Target: CRISPR system Cms protein Csm2, from Bacteria (the sequence may cover only one domain).

Target sequence: MNNINVQEKVEKYQNDKRYAVTTTQLRLLLSNAIIIKNKIQVETRKGDEISVKLANEIKYLLVKHIYQCGREPKVKNFDKEFHISEKIKEIGNSAKKFNDFYRYLEEIVAYMKYYESDK

Starting binder, the first baseline: SKAELEKELKAKEEEQLAIMEKMLEMLEKADESGDDDKVDYDEVDALFEEREKVDAEIKELEAKLAQ

Folding the sequences together gives this model.
Amino acid sequence: MNNINVQEKVEKYQNDKRYAVTTTQLRLLLSNAIIIKNKIQVETRKGDEISVKLANEIKYLLVKHIYQCGREPKVKNFDKEFHISEKIKEIGNSAKKFNDFYRYLEEIVAYMKYYESDK
Amino acid sequence: SKAELEKELKAKEEEQLAIMEKMLEMLEKADESGDDDKVDYDEVDALFEEREKVDAEIKELEAKLAQ
Repeated sequence: MNNINVQEKVEKYQNDKRYAVTTTQLRLLLSNAIIIKNKIQVETRKGDEISVKLANEIKYLLVKHIYQCGREPKVKNFDKEFHISEKIKEIGNSAKKFNDFYRYLEEIVAYMKYYESDK
Repeated sequence: SKAELEKELKAKEEEQLAIMEKMLEMLEKADESGDDDKVDYDEVDALFEEREKVDAEIKELEAKLAQ
């Protein structure tokens, strides 16, 4: 569990406002991730393995995120700092790994909003 | 028939996955080289549109199979 480290990483990351991504710039990633989270929550399954359809939606999340990284340097720097693409690739078909990823992303965004308002 | 619709659905699902794999190949190759300006974003945008068309066809086939 590295939850304590997320706050410290976000604080240090936000110290250079010229390179730090804003929560507005992450809106596409966040909105796509929550849609998948909700579908995983309502999917009927016996274990941790999500459907092929949902695993393909996670792959599409990765495509859209990497596309944004190529177009927006601040999003690319965020990706490298917090390893977002790497973590999405590690999810495969695991509901638990997706939920862990979503919680991690949620924590980052919460601290980013806190430090954005702390001018 | 149901069997023909299921065959069509599987073929469309494979097509959708292939589109996404092509998009990843294009995007990740530029990232490896560190030259994101070399990505043909017009072609990638066209692949996004193609993927959305295939997705709509998949949803229509799923609806027919649910009848």

Every structure and every effect described here was computed, by predicting the complex and judging its interface; nothing was measured.

## Step 1: positions 41, 45 and 51

The changes were Y to L at position 41, D to L at position 45 and R to K at position 51, all in the binder's helix 2. Together they made a much poorer predicted binder, and the baseline stayed as it was. Before, Y41 packed on the target's Y67 and R71 and hydrogen-bonded to the backbone of G70, D45 hydrogen-bonded to Y67, and R51 lay against Y60. The variant's placement was too uncertain for its contacts to be read. Leucine cannot hydrogen-bond through its side chain, which may have contributed, but the three changes were not separated.

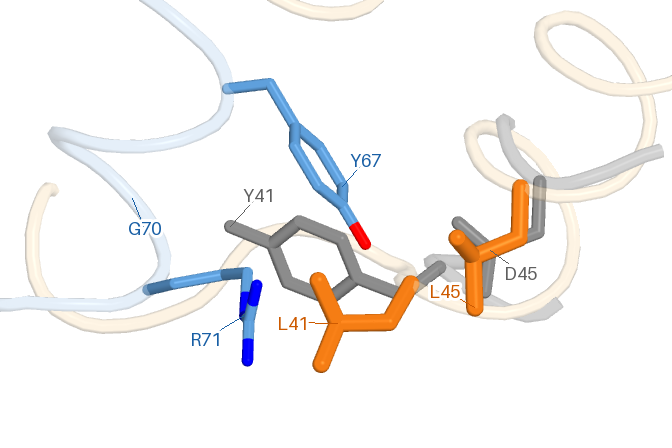
Close-up of Y to L at position 41 and D to L at position 45, with the target's Y67, G70 and R71; the old side chains are gray, the new ones orange and the target's residues blue. In every panel, a dashed line is a polar contact in that particular model; the discussion ignores those that don't recur across predictions.

## Step 2: positions 36, 48 and 51

Here D became Q at position 36 in the loop, F became V at position 48 and R became W at position 51. The set was predicted to bind far more weakly, so none of it was kept. D36 had formed a salt bridge with the target's K76; Q36 made only faint contact with G70 and K76. F48 had covered Y60, V63, K64 and Y67, while V48 just grazed Y60. W51 still packed on Y60. Valine's smaller side chain probably covers less of this surface, though the share of each change is unknown.

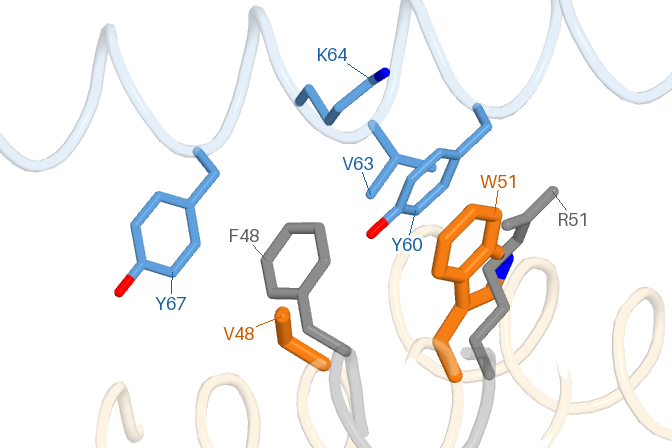
Close-up of F to V at position 48 and R to W at position 51, with the target's Y60, V63, K64 and Y67.

## Step 3: position 36

The single change was D to F at position 36, in the loop between the helices. It was a better predicted binder and became the new baseline. The salt bridge from D36 to the target's K76 was lost, but F36 packed on I66, C69 and G70. Nearby, L27 gained contact with V63 and D31 with I66. A likely reason is that a large apolar ring suits this mostly apolar patch better than a charged side chain does.

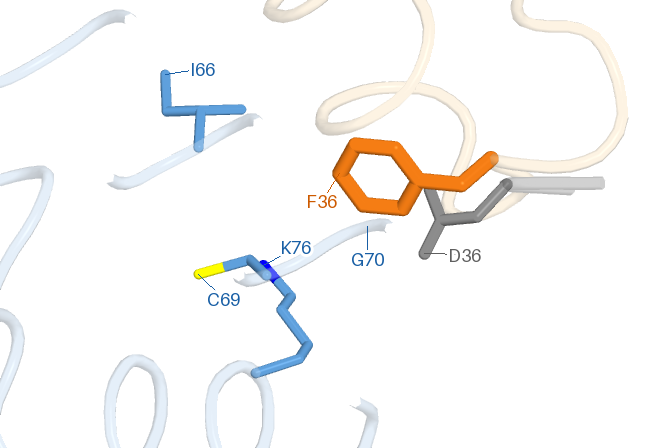
Close-up of D to F at position 36, with the target's I66, C69, G70 and K76.

## Step 4: position 21

E was changed to D at position 21, in helix 1. The change was predicted to be tolerated, with no clear gain or loss, and the baseline was kept. E21 had both packed on the target's K59 and formed a salt bridge with it; D21 kept only the salt bridge. Aspartate carries the same negative charge on a shorter side chain, which fits this result.

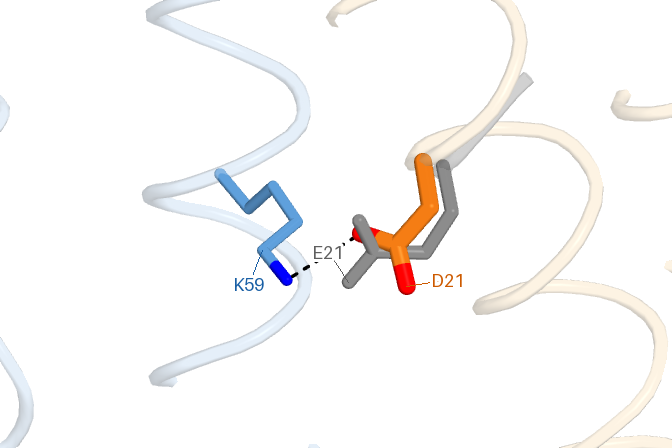
Close-up of E to D at position 21, with the target's K59.

## Step 5: position 41

Next came Y to W at position 41, in helix 2. It was predicted to bind about as well as the baseline, which was not replaced. Y41 had packed on the target's Y67 and R71; W41 held both and added G70, while L27 lost its contact with V63. Both side chains are large and aromatic, so a similar result is plausible.

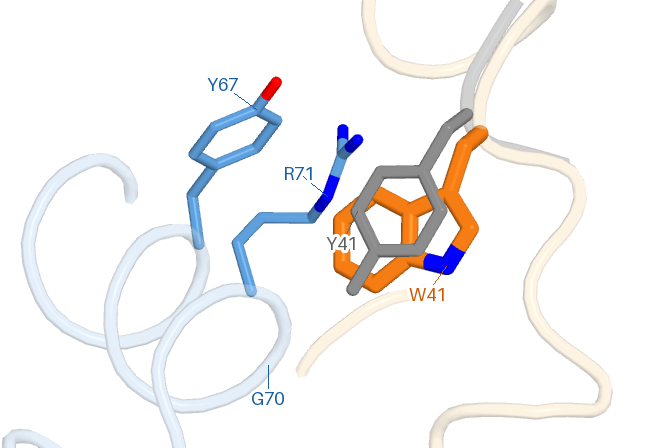
Close-up of Y to W at position 41, with the target's Y67, G70 and R71.

## Step 6: positions 20, 21 and 27

Three helix 1 changes were combined: M to Q at position 20, E to D at position 21 and L to Y at position 27. The outcome was a large predicted loss, and the baseline stood. M20 had packed on the target's N56 and Y60, but Q20 kept only Y60. D21 held its salt bridge with K59. L27 had touched V63, I66 and Y67, and Y27 lost V63. The loop's F36 also lost I66 and C69. Since E to D at position 21 was tolerated alone, suspicion falls on the two changes that put polar groups in place of apolar side chains, though they were not separated.

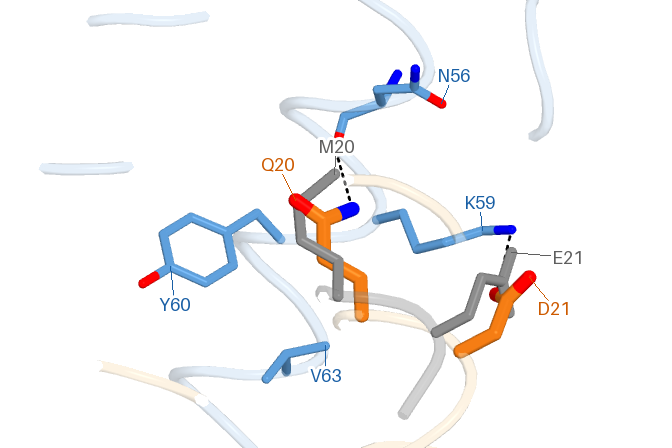
Close-up of M to Q at position 20 and E to D at position 21, with the target's N56, K59, Y60 and V63.

## Step 7: position 28

E was replaced by T at position 28, in helix 1. Little difference was expected in binding, and the change was not carried forward. E28 had packed on the target's K89 and formed a salt bridge with it, whereas T28 only skimmed I66 and K89. Losing an attraction between opposite charges might be expected to hurt, so this pair seems to contribute little here.

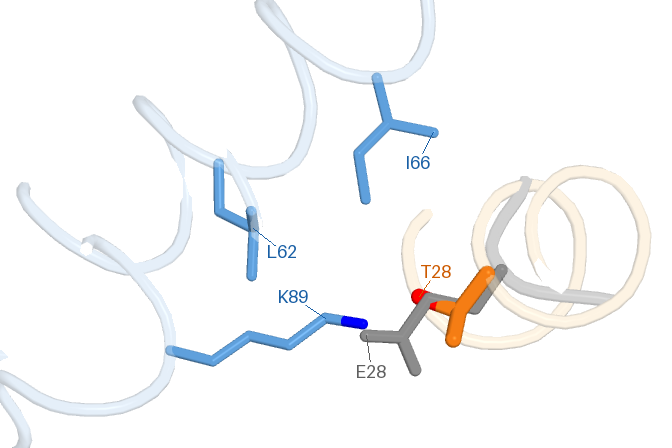
Close-up of E to T at position 28, with the target's L62, I66 and K89.

## Step 8: positions 21, 27 and 36

This step joined E to P at position 21, L to F at position 27 and F to Q at position 36. It was predicted to be strongly damaging, and the baseline did not move. P21 lost all lasting contact with the target, including the salt bridge with K59. F27 kept L27's contacts with V63, I66 and Y67. Q36 gave up F36's packing on I66, C69 and G70 for faint contact with G70 and K76. Replacing an apolar ring with a polar side chain may explain part of the loss, but the combination hides each share.

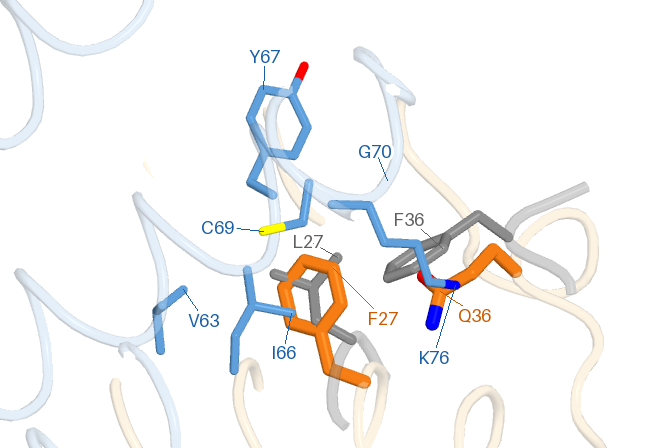
Close-up of L to F at position 27 and F to Q at position 36, with the target's V63, I66, Y67, C69, G70 and K76.

## Step 9: positions 41, 49 and 51

Three helix 2 changes were made: Y to W at position 41, E to A at position 49 and R to H at position 51. Together they were predicted to bind more tightly, and all three entered the new baseline. W41 packed on the target's Y67, G70 and R71, adding G70 to what Y41 had touched. Position 49 had no lasting target contact before or after, and H51 kept R51's packing on Y60. M20 gained K59 and M23 gained Y60, while E21 lost K59 and E52 its hydrogen bond to Y60. Y to W at position 41 made little difference alone, so the gain cannot be assigned to it, and the contacts do not settle its source.

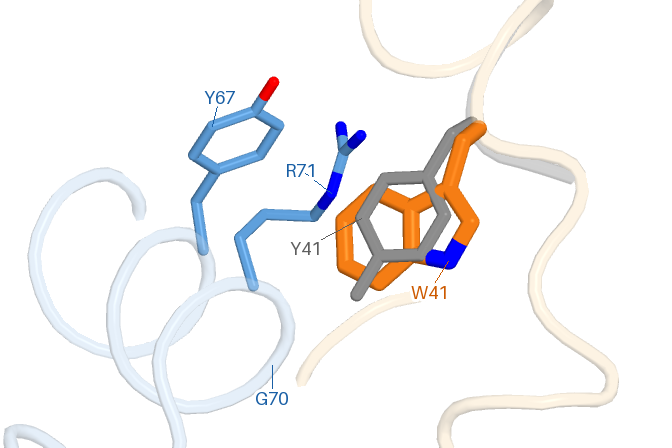
Close-up of Y to W at position 41, with the target's Y67, G70 and R71.

## Step 10: position 50

The change was E to Q at position 50, in helix 2. It was predicted to be neutral, and the baseline remained. Neither side chain made lasting contact with the target, so removing the charge had no direct interaction to disturb.

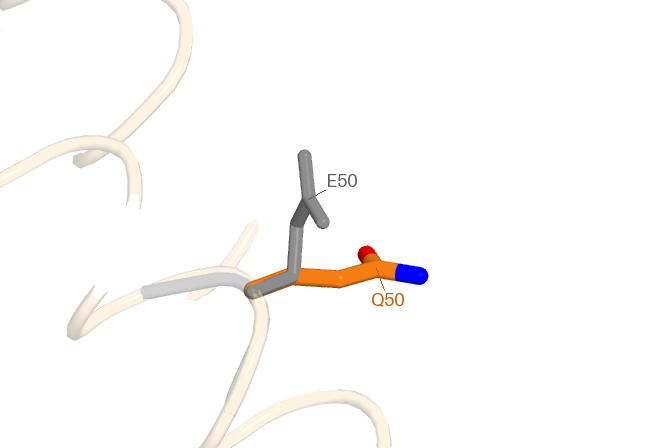
Close-up of E to Q at position 50, where no target residue is close enough to be drawn.

## Step 11: position 31

D became K at position 31, near the end of helix 1. The predicted effect was negligible, and the change was set aside. D31 had packed on the target's I66 and formed a salt bridge with K76. K31 still packed on I66, added S85 and formed a salt bridge with the target's D79 instead. The reversed charge apparently found an opposite partner nearby, which may be why it was tolerated.

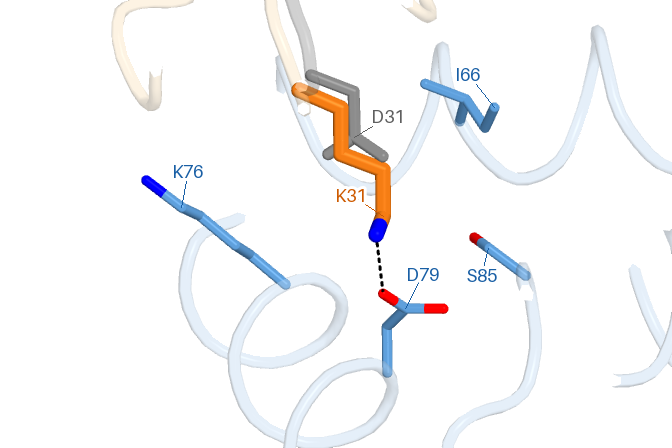
Close-up of D to K at position 31, with the target's I66, K76, D79 and S85.

## Step 12: position 28

At position 28 in helix 1, E was changed to F. This was a poorer predicted binder, and the baseline kept E28. F28 still packed on the target's K89 but could not form the salt bridge. T28 had also lost that bridge without a clear penalty, on the earlier baseline, so the missing charge alone may not be the reason; a large apolar ring may simply suit this charged neighbor poorly.

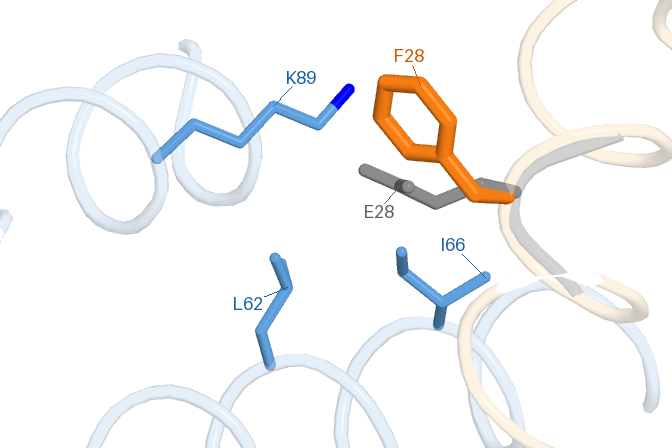
Close-up of E to F at position 28, with the target's L62, I66 and K89.

## Step 13: positions 16, 31 and 50

Q to R at position 16, D to L at position 31 and E to R at position 50 were tried together. The trio was predicted to perform on a par with the baseline, which was retained. Positions 16 and 50 had no lasting target contact before or after. L31 kept D31's packing on I66 but lost the salt bridge with K76. The retained apolar contact may have helped offset that loss, as may a new hydrogen bond from G34's backbone to K76.

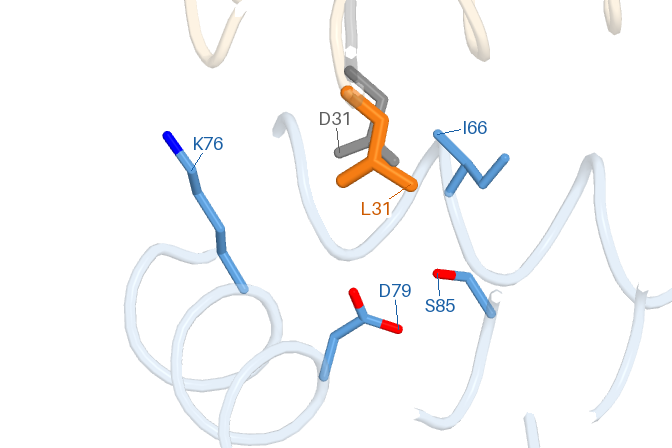
Close-up of D to L at position 31, with the target's I66, K76, D79 and S85.

## Step 14: positions 24, 27 and 28

Helix 1 received L to F at position 24, L to Y at position 27 and E to D at position 28. The combination was expected to hurt binding badly, and nothing was carried forward. F24 kept L24's packing on the target's L62 and V63 and added K59. Y27, however, held only I66, losing V63 and Y67. D28 kept the salt bridge with K89. F36 also lost I66. Tyrosine's added bulk and polar group may fit poorly at position 27, though L to F at position 24 could share the blame.

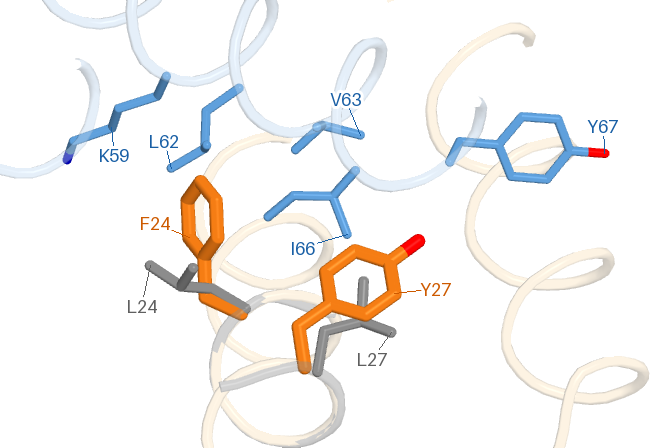
Close-up of L to Y at position 27 and L to F at position 24, the old binder laid onto the new pose, with the target's K59, L62, V63, I66 and Y67.

## Step 15: positions 27, 36 and 48

The changes were L to F at position 27, F to Y at position 36 and F to Y at position 48. A severe predicted loss followed, leaving the baseline in place. F27 lost the target's Y67, Y36 kept I66 but not C69 or G70, and Y48 kept K64 and Y67 but not Y60 or V63. The extra polar group on each tyrosine may be unwelcome against apolar surface, but no single change can be blamed.

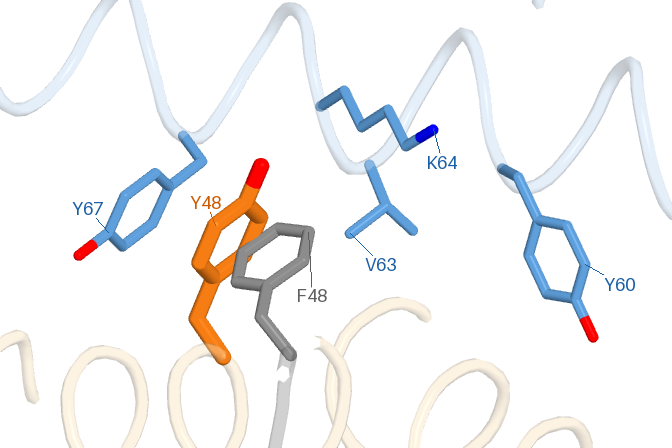
Close-up of F to Y at position 48, with the target's Y60, V63, K64 and Y67.

## Step 16: positions 27, 36 and 45

L to Y at position 27, F to Y at position 36 and D to L at position 45 were combined. The result was a far poorer predicted binder, and the baseline was unchanged. In the baseline, L27 packed on V63, I66 and Y67, F36 on I66, C69 and G70, and D45 hydrogen-bonded to Y67. No reliable placement emerged for the variant, so its new contacts cannot be described. Losing D45's polar group may matter, but the other two changes are equally open to suspicion.

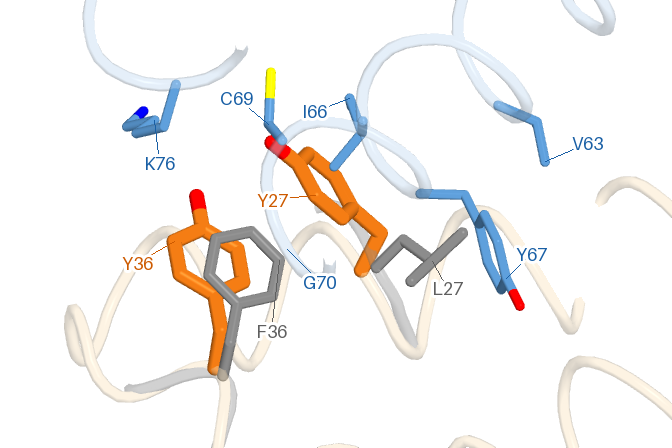
Close-up of L to Y at position 27 and F to Y at position 36, the variant laid onto the earlier design's pose, with the target's V63, I66, Y67, C69, G70 and K76.

## Step 17: position 28

E was shortened to D at position 28. The prediction showed no meaningful shift, and E28 stayed in the baseline. D28 kept the salt bridge with the target's K89 but not the packing, and the binder's E32 gained a salt bridge with the same lysine. Preserving the negative charge is consistent with the small effect.

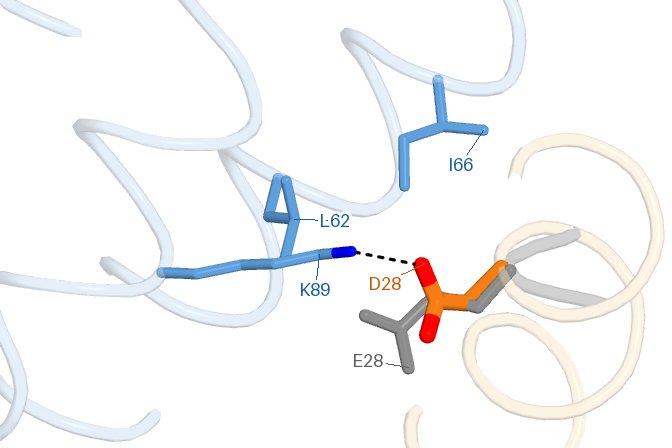
Close-up of E to D at position 28, with the target's L62, I66 and K89.

## Step 18: positions 17, 20 and 27

Helix 1 took L to I at position 17, M to Q at position 20 and L to Q at position 27. These were predicted to weaken binding greatly, and all were dropped. I17 touched N56 as lightly as L17 had. Q20 kept Y60 but lost N56 and K59. Q27 lost V63, though it still packed on I66 and Y67 and its backbone hydrogen-bonded to Y67. Polar glutamines in place of apolar side chains are a plausible cause, with their shares unresolved.

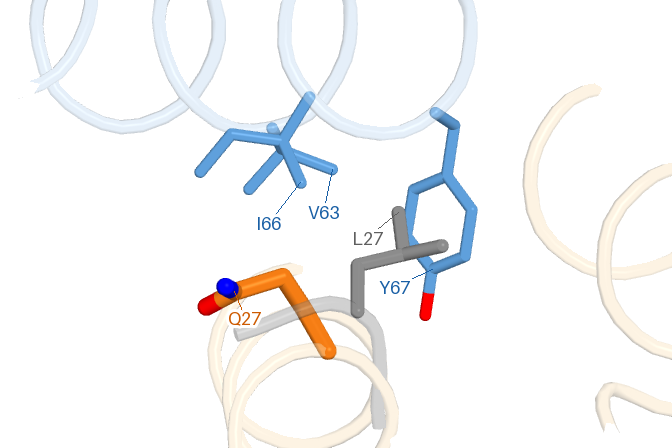
Close-up of L to Q at position 27, with the target's V63, I66 and Y67.

## Step 19: position 36

The loop's F was changed to L at position 36. It was predicted to match the baseline closely, and F36 was kept. L36 packed on the same target residues, I66, C69 and G70. Both side chains are apolar, which probably explains why the swap was tolerated.

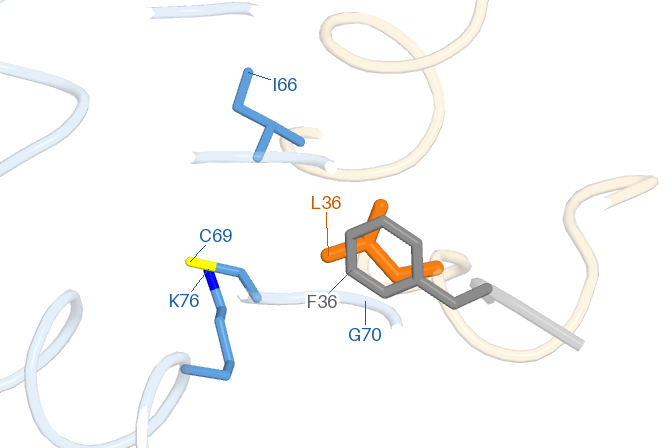
Close-up of F to L at position 36, with the target's I66, C69, G70 and K76.

## The final design

The best design was the baseline set in step 9. It carries F36, W41, A49 and H51, and is a better predicted binder than the start.

Final sequence: SKAELEKELKAKEEEQLAIMEKMLEMLEKADESGDFDKVDWDEVDALFAEHEKVDAEIKELEAKLAQ

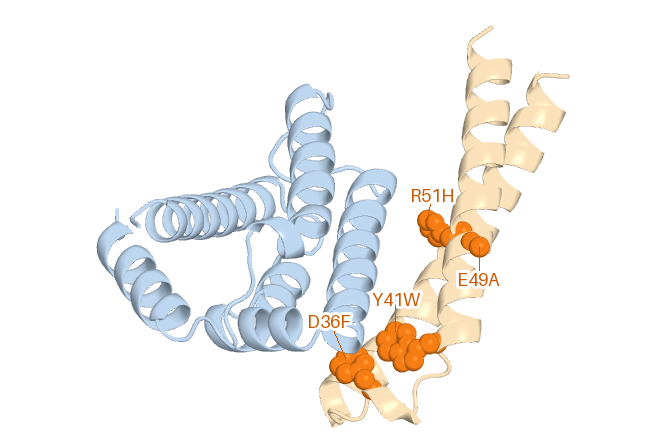
The whole final complex, with the target pale blue, the binder pale orange and the side chains that differ from the start shown as orange spheres.

## What this target wants from a binder

The predictions favor an apolar face on helix 1, where M20, M23, L24 and L27 meet the target's N56 to Y67 stretch. Leucine looks the safest choice at position 27: every set containing Y, F or Q there fared far worse, though never in isolation. Both sets with Q at position 20 also failed, again alongside changes at 27.

In the loop, position 36 favors an apolar side chain against I66, C69 and G70. F beat D, and L matched F; sets with Q or Y did badly, with other changes present.

On helix 2, a large aromatic suits position 41, and F48 is best left alone, since sets with V or Y there lost heavily. D45, which hydrogen-bonds to Y67, also seems worth keeping, as both sets with L there failed. H51 came with a gain, but its own share is unknown.

Charge is more negotiable at the edge. Position 28 tolerated D and T but not F, and position 31 tolerated K, and also L within a neutral set. Position 50, away from the target, has room for change.